Biochemist: A tyrosine on one of the target's helices has phenylalanine, leucine and aspartate side chains of the binder gathered around it. The target is a DUF7674 family protein from Sphingobacterium, possibly just one domain, and the binder is a 77-residue minibinder.

Target: MKKLNYVRASYYIAQHFSAIRMEVKQLRRQRNFAGVLQALINHLRELQTLGDLDLISRHLNYLGRIHAKGNAYVQYLMENLFVRSLRSFQRLVSPEAWQELYRKMPKLFIAVYEKQINEQRIQII

Starting binder: MKELAKKMINMSEEEIKKALSKYFGGILSKAQIEQLAKLVAKFIKLFKKDNEMDPETEIFLVNNLEQFIKAYLNYVQ

Here is the predicted structure of the unmutated complex.
């Protein structure tokens, strides 16, 4: 199977995330995958205010599959925009909610997240 | 920021670091500027691998890069 470029990744994201579909389609037409990922981040923040942890977990695992099948550009942006944003997302939820989300999170997202936290801790110091 | 992004798409990582230092030196730490320069340089490289560059595609690269930098700035805060 051919790896997903950002056009195909954006298409699948639009199909899966009905609440932001029109915004994602517009950003895809602008070749703005960074914007697509920001829309996803904003949407997950909205979902956490509603307390739907199961839906957030399902969305994270879907995005993990997009990441795993993506080409280098898709993977790079998902790691350095989407996964990197999870630090601020963690601060919005309770420790118990975060532990549940973390336990179910895609393994590659966890590996990238922990590497990024360790790198930031060193740079801040 | 759009003018900075336009200049950076043809710069080396070291030139990008110098440009970011001038633009963000009062806002970002030296370590954050170095991190952002590495991220920007690789973003540009991977975008160019994924796209044949022409004037229209260059505009999309500039717009994407601007969004990427804005997202980074939101993240470090």
């Amino acid at each position: 199977m051919k790896k997903l470029n950002y056009v195909r990744a954006s298409y699948y994201i639009a199909q899966h995330f009905s609440a932001i579909r029109m915004e994602v389609k517009q950003l895809r037409r602008q070749r703005n995958f960074a914007g697509v990922l920001q829309a996803l981040i904003n949407h997950l923040r909205e979902l956490q205010t509603l307390g739907d942890l199961d839906l957030i977990s399902r969305h994270l695992n879907y995005l993990g599959r997009i990441h795993a099948k993506g080409n280098a550009y898709v993977q790079y942006l998902m790691e350095n925009l989407f996964v990197r944003s999870l630090r601020s997302f963690q601060r919005l939820v309770s420790p118990e909610a975060w532990q549940e989300l973390y336990r179910k999170m895609p393994k590659l997202f966890i590996a990238v997240y922990e590497k990024q936290i360790n790198e930031q801790r060193i740079q801040i110091i | 920021m759009k003018e900075l992004a336009k200049k950076m798409i043809n710069m080396s990582e070291e030139e990008i670091k110098k440009a970011l230092s001038k633009y963000f030196g009062g806002i970002l730490s030296k370590a954050q500027i170095e991190q952002l320069a590495k991220l920007v340089a690789k973003f540009i490289k991977l975008f160019k691998k994924d796209n044949e560059m022409d004037p229209e595609t260059e505009i999309f690269l500039v717009n994407n890069l601007e969004q990427f930098i804005k997202a980074y700035l939101n993240y470090v805060q």

How do they fit together?

Structural biologist: Every structure and outcome here is computed, and none is confirmed by experiment. That tyrosine is the target's Tyr73. The binder's third helix covers it and the neighbouring Tyr76 and Leu77. The fourth helix runs from the target's loop at Arg31 and Asn32 to its helical Leu81 and Arg84.

Biochemist: What happens to binding if the first step introduces Asn64→His into the binder?

Structural biologist: Predicted binding decreases sharply. Asn64, on the fourth helix, hydrogen-bonds to the target's backbone at Arg31, Phe33 and Ala34 and rests against Asn32. Histidine cannot be placed reliably, but its ring probably fits that backbone less well than a compact amide. Asparagine stays.

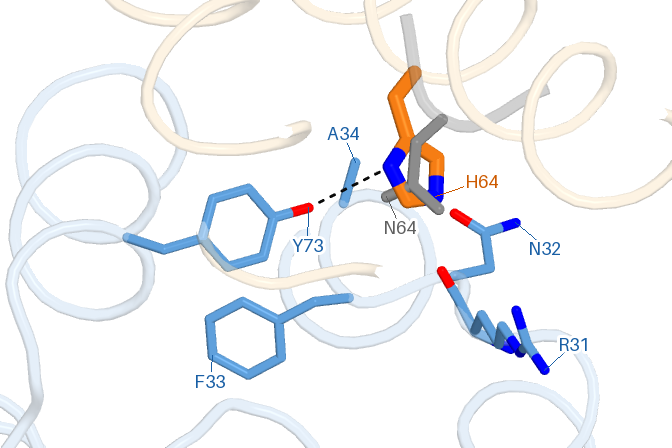
Binder Asn64→His, with the old side chain gray, the new one orange, and target Arg31, Asn32, Phe33, Ala34 and Tyr73 blue. The close-ups each come from a single predicted structure, whose polar contacts are dashed; the description keeps to bonds found in a majority of the models.

Biochemist: Is Ala71→Asn bad news for binding?

Structural biologist: No, it is predicted to be neither good nor bad. Either side chain on the fourth helix lies against the target's Leu81. Binder Gln67 also picks up contact with target Gln38, to no clear benefit, and the edit is dropped.

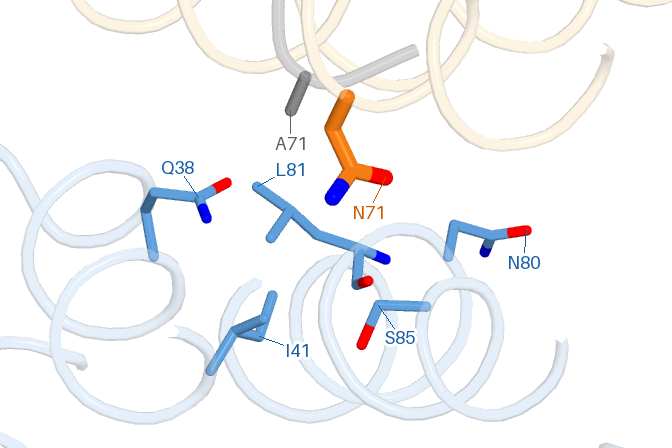
Binder Ala71→Asn near target Gln38, Leu81 and Ser85.

Biochemist: Would you classify Gln67→Val as enhancing, neutral or detrimental for affinity?

Structural biologist: Strongly enhancing, by prediction. Gln67, also on the fourth helix, only grazes the target's Asn32, Ala34, Gly35 and Gln38. Valine settles onto Ala34, and binder Asn64 gains contact with that alanine too. A short nonpolar side chain seems to suit this small methyl patch better than a long polar one. This variant becomes the parent sequence for the next step.

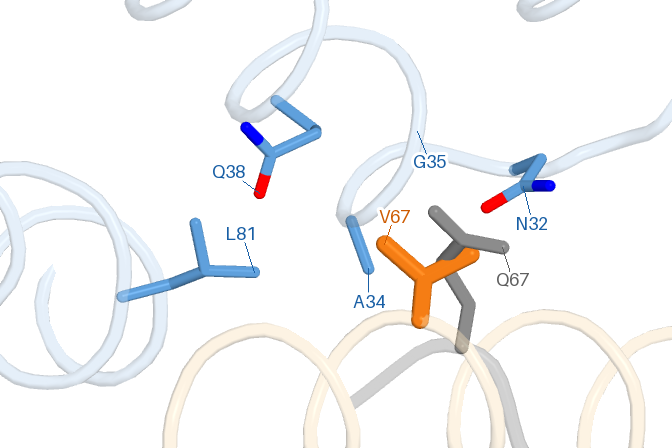
Binder Gln67→Val beside target Asn32, Ala34, Gly35 and Gln38.

Biochemist: With Val67 in place, how does Asn64→His affect the thermodynamic favourability of binding?

Structural biologist: It is predicted to go down steeply. Here Asn64 keeps its backbone hydrogen bonds and also bonds to the target's Tyr73. The histidine variant again has no dependable arrangement, so valine apparently cannot make up for losing the amide.

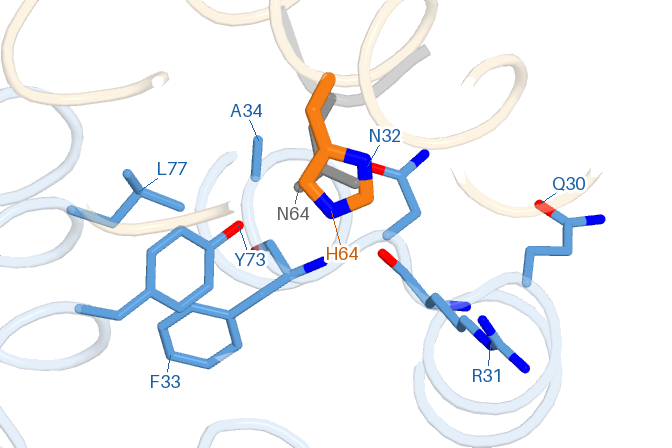
Binder Asn64→His among target Arg31, Phe33, Ala34, Tyr73 and Leu77.

Biochemist: Is Lys2→Phe an improvement over the parent sequence?

Structural biologist: No, predicted binding is on par. Position 2 is on the binder's first helix, where neither residue makes lasting contact with the target. Lysine stays.

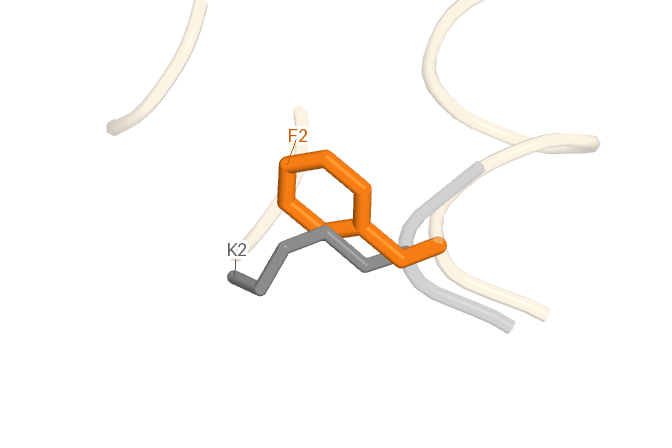
Binder Lys2→Phe, with no target residue near enough to draw.

Biochemist: What happens to binding with Asn64→Trp?

Structural biologist: Modelled binding decreases greatly. No trustworthy geometry emerges to replace asparagine's bonds to the target backbone and Tyr73. Tryptophan can donate a hydrogen bond, but its indole is presumably too bulky here. The edit is discarded.

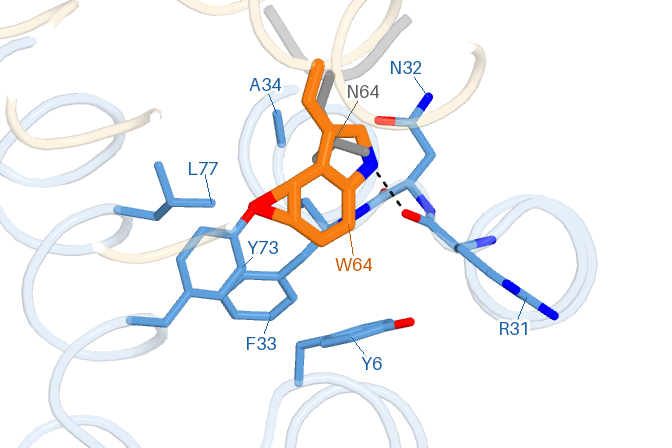
Binder Asn64→Trp with target Tyr6, Arg31, Phe33, Ala34 and Tyr73.

Biochemist: Does Phe60→Tyr spell bad news?

Structural biologist: Neither good nor bad, in the prediction. Both rings reach from the fourth helix to the target's Gln30 and Arg31. The added hydroxyl finds no new partner, and the parent sequence stands.

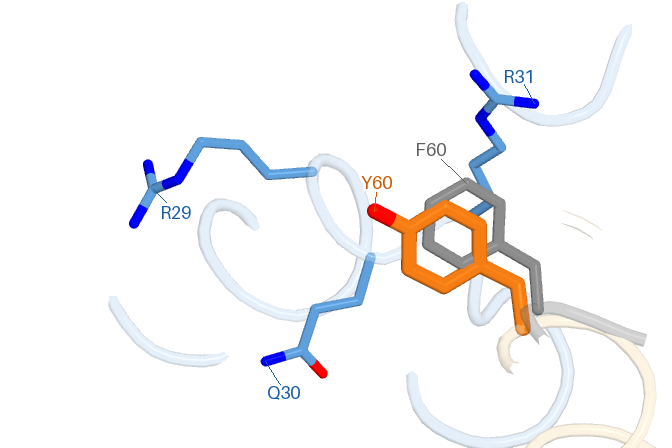
Binder Phe60→Tyr beside target Arg29, Gln30 and Arg31.

Biochemist: Is Gln35→Thr enhancing, neutral or detrimental?

Structural biologist: Neutral for computed affinity. Gln35, on the third helix, touches and hydrogen-bonds to the target's Gln123. The shorter threonine gives up the packing but keeps a hydrogen bond, which may be why so little changes. Glutamine stays.

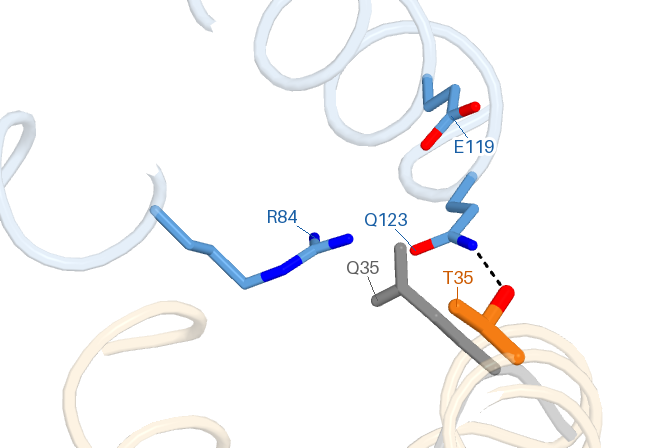
Binder Gln35→Thr near target Arg84, Glu119 and Gln123.

Biochemist: How is the favourability of binding affected by Asn64→Phe?

Structural biologist: It is expected to go far down. The variant's placement is uncertain, but a phenyl ring adds bulk and cannot reproduce asparagine's hydrogen bonds to the target backbone, a likely reason for the loss. It is not carried forward.

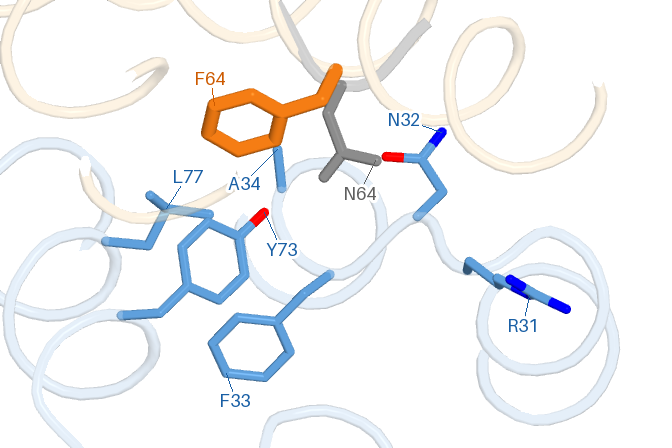
Binder Asn64→Phe, overlaid on the earlier design's pose, with target Arg31, Asn32, Phe33 and Ala34.

Biochemist: Does Phe60→Ile improve on the parent sequence?

Structural biologist: Yes, it is a predicted improvement. Isoleucine keeps contact with the target's Arg31 and lets go of Gln30. Meanwhile the binder's loop residue Asn51 gains a hydrogen bond to Arg31, and binder Gln35 loses its bond to target Gln123. Perhaps a side chain smaller than either aromatic ring lets the arginine reach Asn51. Ile60 joins Val67 in the parent sequence.

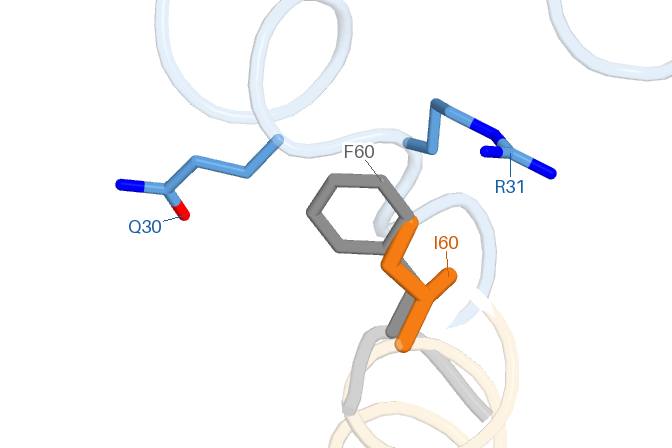
Binder Phe60→Ile beside target Gln30 and Arg31.

Biochemist: What does Ala71→Asn do to binding in this background?

Structural biologist: Predicted binding stays put. Asparagine keeps alanine's contact with target Leu81 and adds a hydrogen bond to target Gln38, while binder Phe68 picks up target Leu77. Binder Tyr75 trades the target's Arg84, Arg87 and a bond to Gln120 for Ser85 and Ser88. The gains and losses may cancel, and alanine stays.

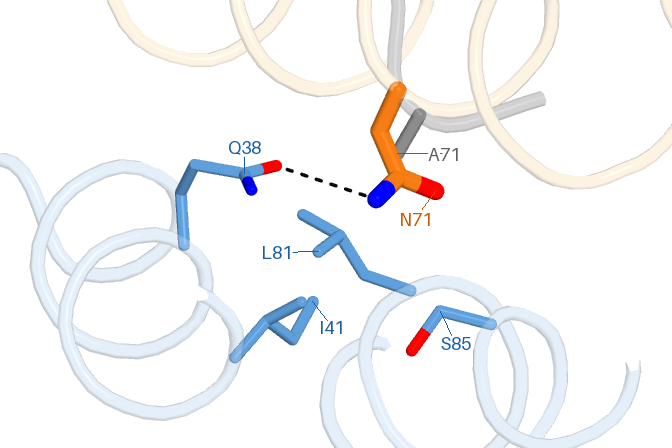
Binder Ala71→Asn with target Gln38, Ile41, Leu81 and Ser85.

Biochemist: Is Asn64→His bad news alongside both Ile60 and Val67?

Structural biologist: Yes, very bad news for predicted binding. This time histidine can be placed. It bonds to the target's backbone at Arg31 and Phe33, adds packing against Phe33 and Tyr73, and bonds to that tyrosine, but the bond to Ala34's backbone is gone. Binder Phe68 gains target Leu77, and binder Leu39 loses target Asn80. I infer that the amide's precise fit outweighs the extra contact, and asparagine remains.

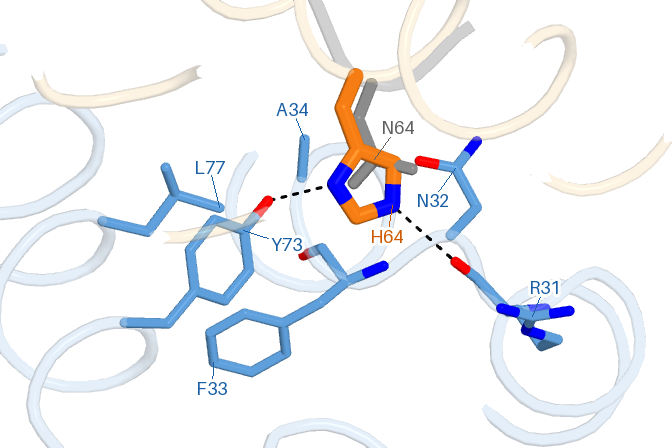
Binder Asn64→His near target Arg31, Asn32, Phe33, Ala34 and Tyr73.

Biochemist: How does Tyr75→Asp affect the favourability of binding?

Structural biologist: It is essentially unaffected, as modelled. Tyr75, near the end of the fourth helix, lies against the target's Arg84, Arg87 and Gln120 and hydrogen-bonds to that glutamine. Aspartate keeps only Arg84, though its negative charge near the arginines might compensate. Tyrosine stays.

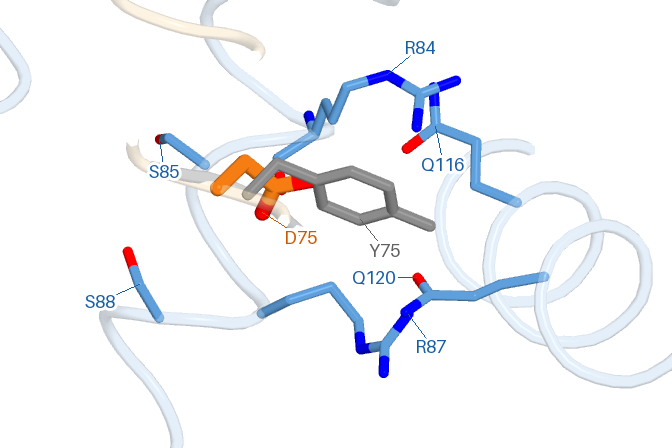
Binder Tyr75→Asp near target Arg84, Arg87 and Gln120.

Biochemist: Is Tyr75→Val an improvement over the parent sequence?

Structural biologist: No, it is predicted to be on par, and is not kept. Valine loses the target's Gln120 but touches its Arg84, Ser85 and Arg87, with a backbone hydrogen bond to target Arg91. Such different side chains faring alike suggests a tolerant position.

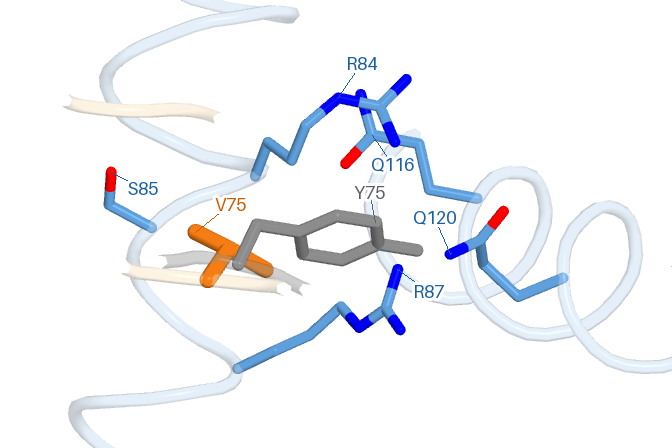
Binder Tyr75→Val near target Arg84, Ser85, Arg87 and Gln120.

Biochemist: And is the Phe47→Tyr variant an improvement?

Structural biologist: No, predicted binding is worse. Both rings sit on the third helix against the target's Tyr73, so the contacts don't explain the loss. Phenylalanine stays.

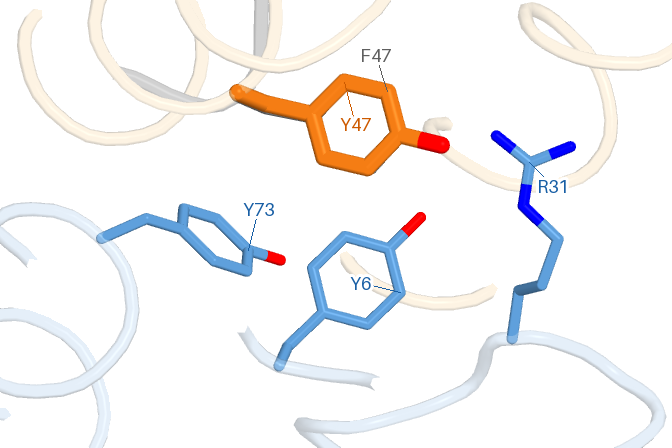
Binder Phe47→Tyr with target Tyr6, Arg31 and Tyr73.

Biochemist: What happens to binding with Ala31→Val?

Structural biologist: Computed binding stays put. Either residue on the third helix touches the target's Gln123, and the extra bulk reaches nothing new. The parent sequence is unchanged.

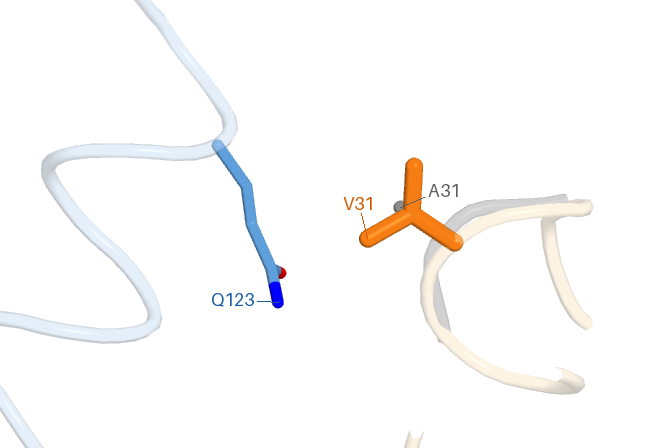
Binder Ala31→Val beside target Gln123.

Biochemist: Which design comes out best overall?

Structural biologist: The one carrying Gln67→Val and Phe60→Ile. It is predicted to bind far better than the start, with a confidently modelled interface.

Final binder: MKELAKKMINMSEEEIKKALSKYFGGILSKAQIEQLAKLVAKFIKLFKKDNEMDPETEIILVNNLEVFIKAYLNYVQ

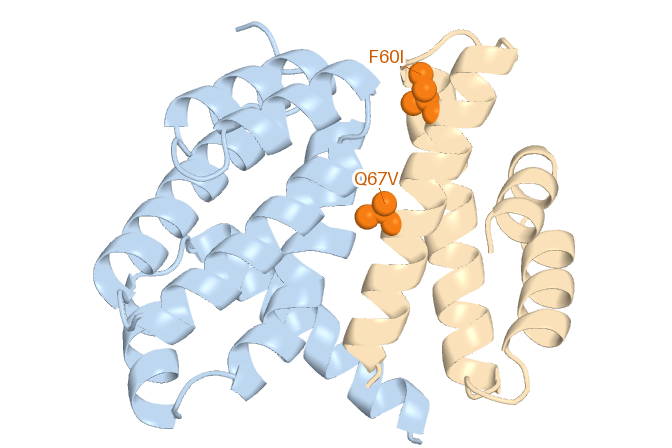
The whole final complex, with the target pale blue, the binder pale orange, and binder Ile60 and Val67 as orange spheres.

Biochemist: So what does this target want from a binder?

Structural biologist: Above all, the predictions favour asparagine at binder position 64, bonded to the target's backbone at Arg31, Phe33 and Ala34. On either side they favour branched nonpolar residues: valine at 67 against the target's Ala34 and Gly35, and isoleucine at 60 against its Arg31.

At the target's Tyr73, they prefer phenylalanine to tyrosine at binder position 47. The binder's Leu39, Phe43, Leu46 and Phe68 supply further hydrophobic contact along that target helix, though no step tests them. Binder positions 2, 31, 35, 71 and 75 accept the replacements tried without clear gain. What the predictions argue against is a hydroxyl on the ring at 47 and, most strongly, an aromatic ring in place of the amide at 64.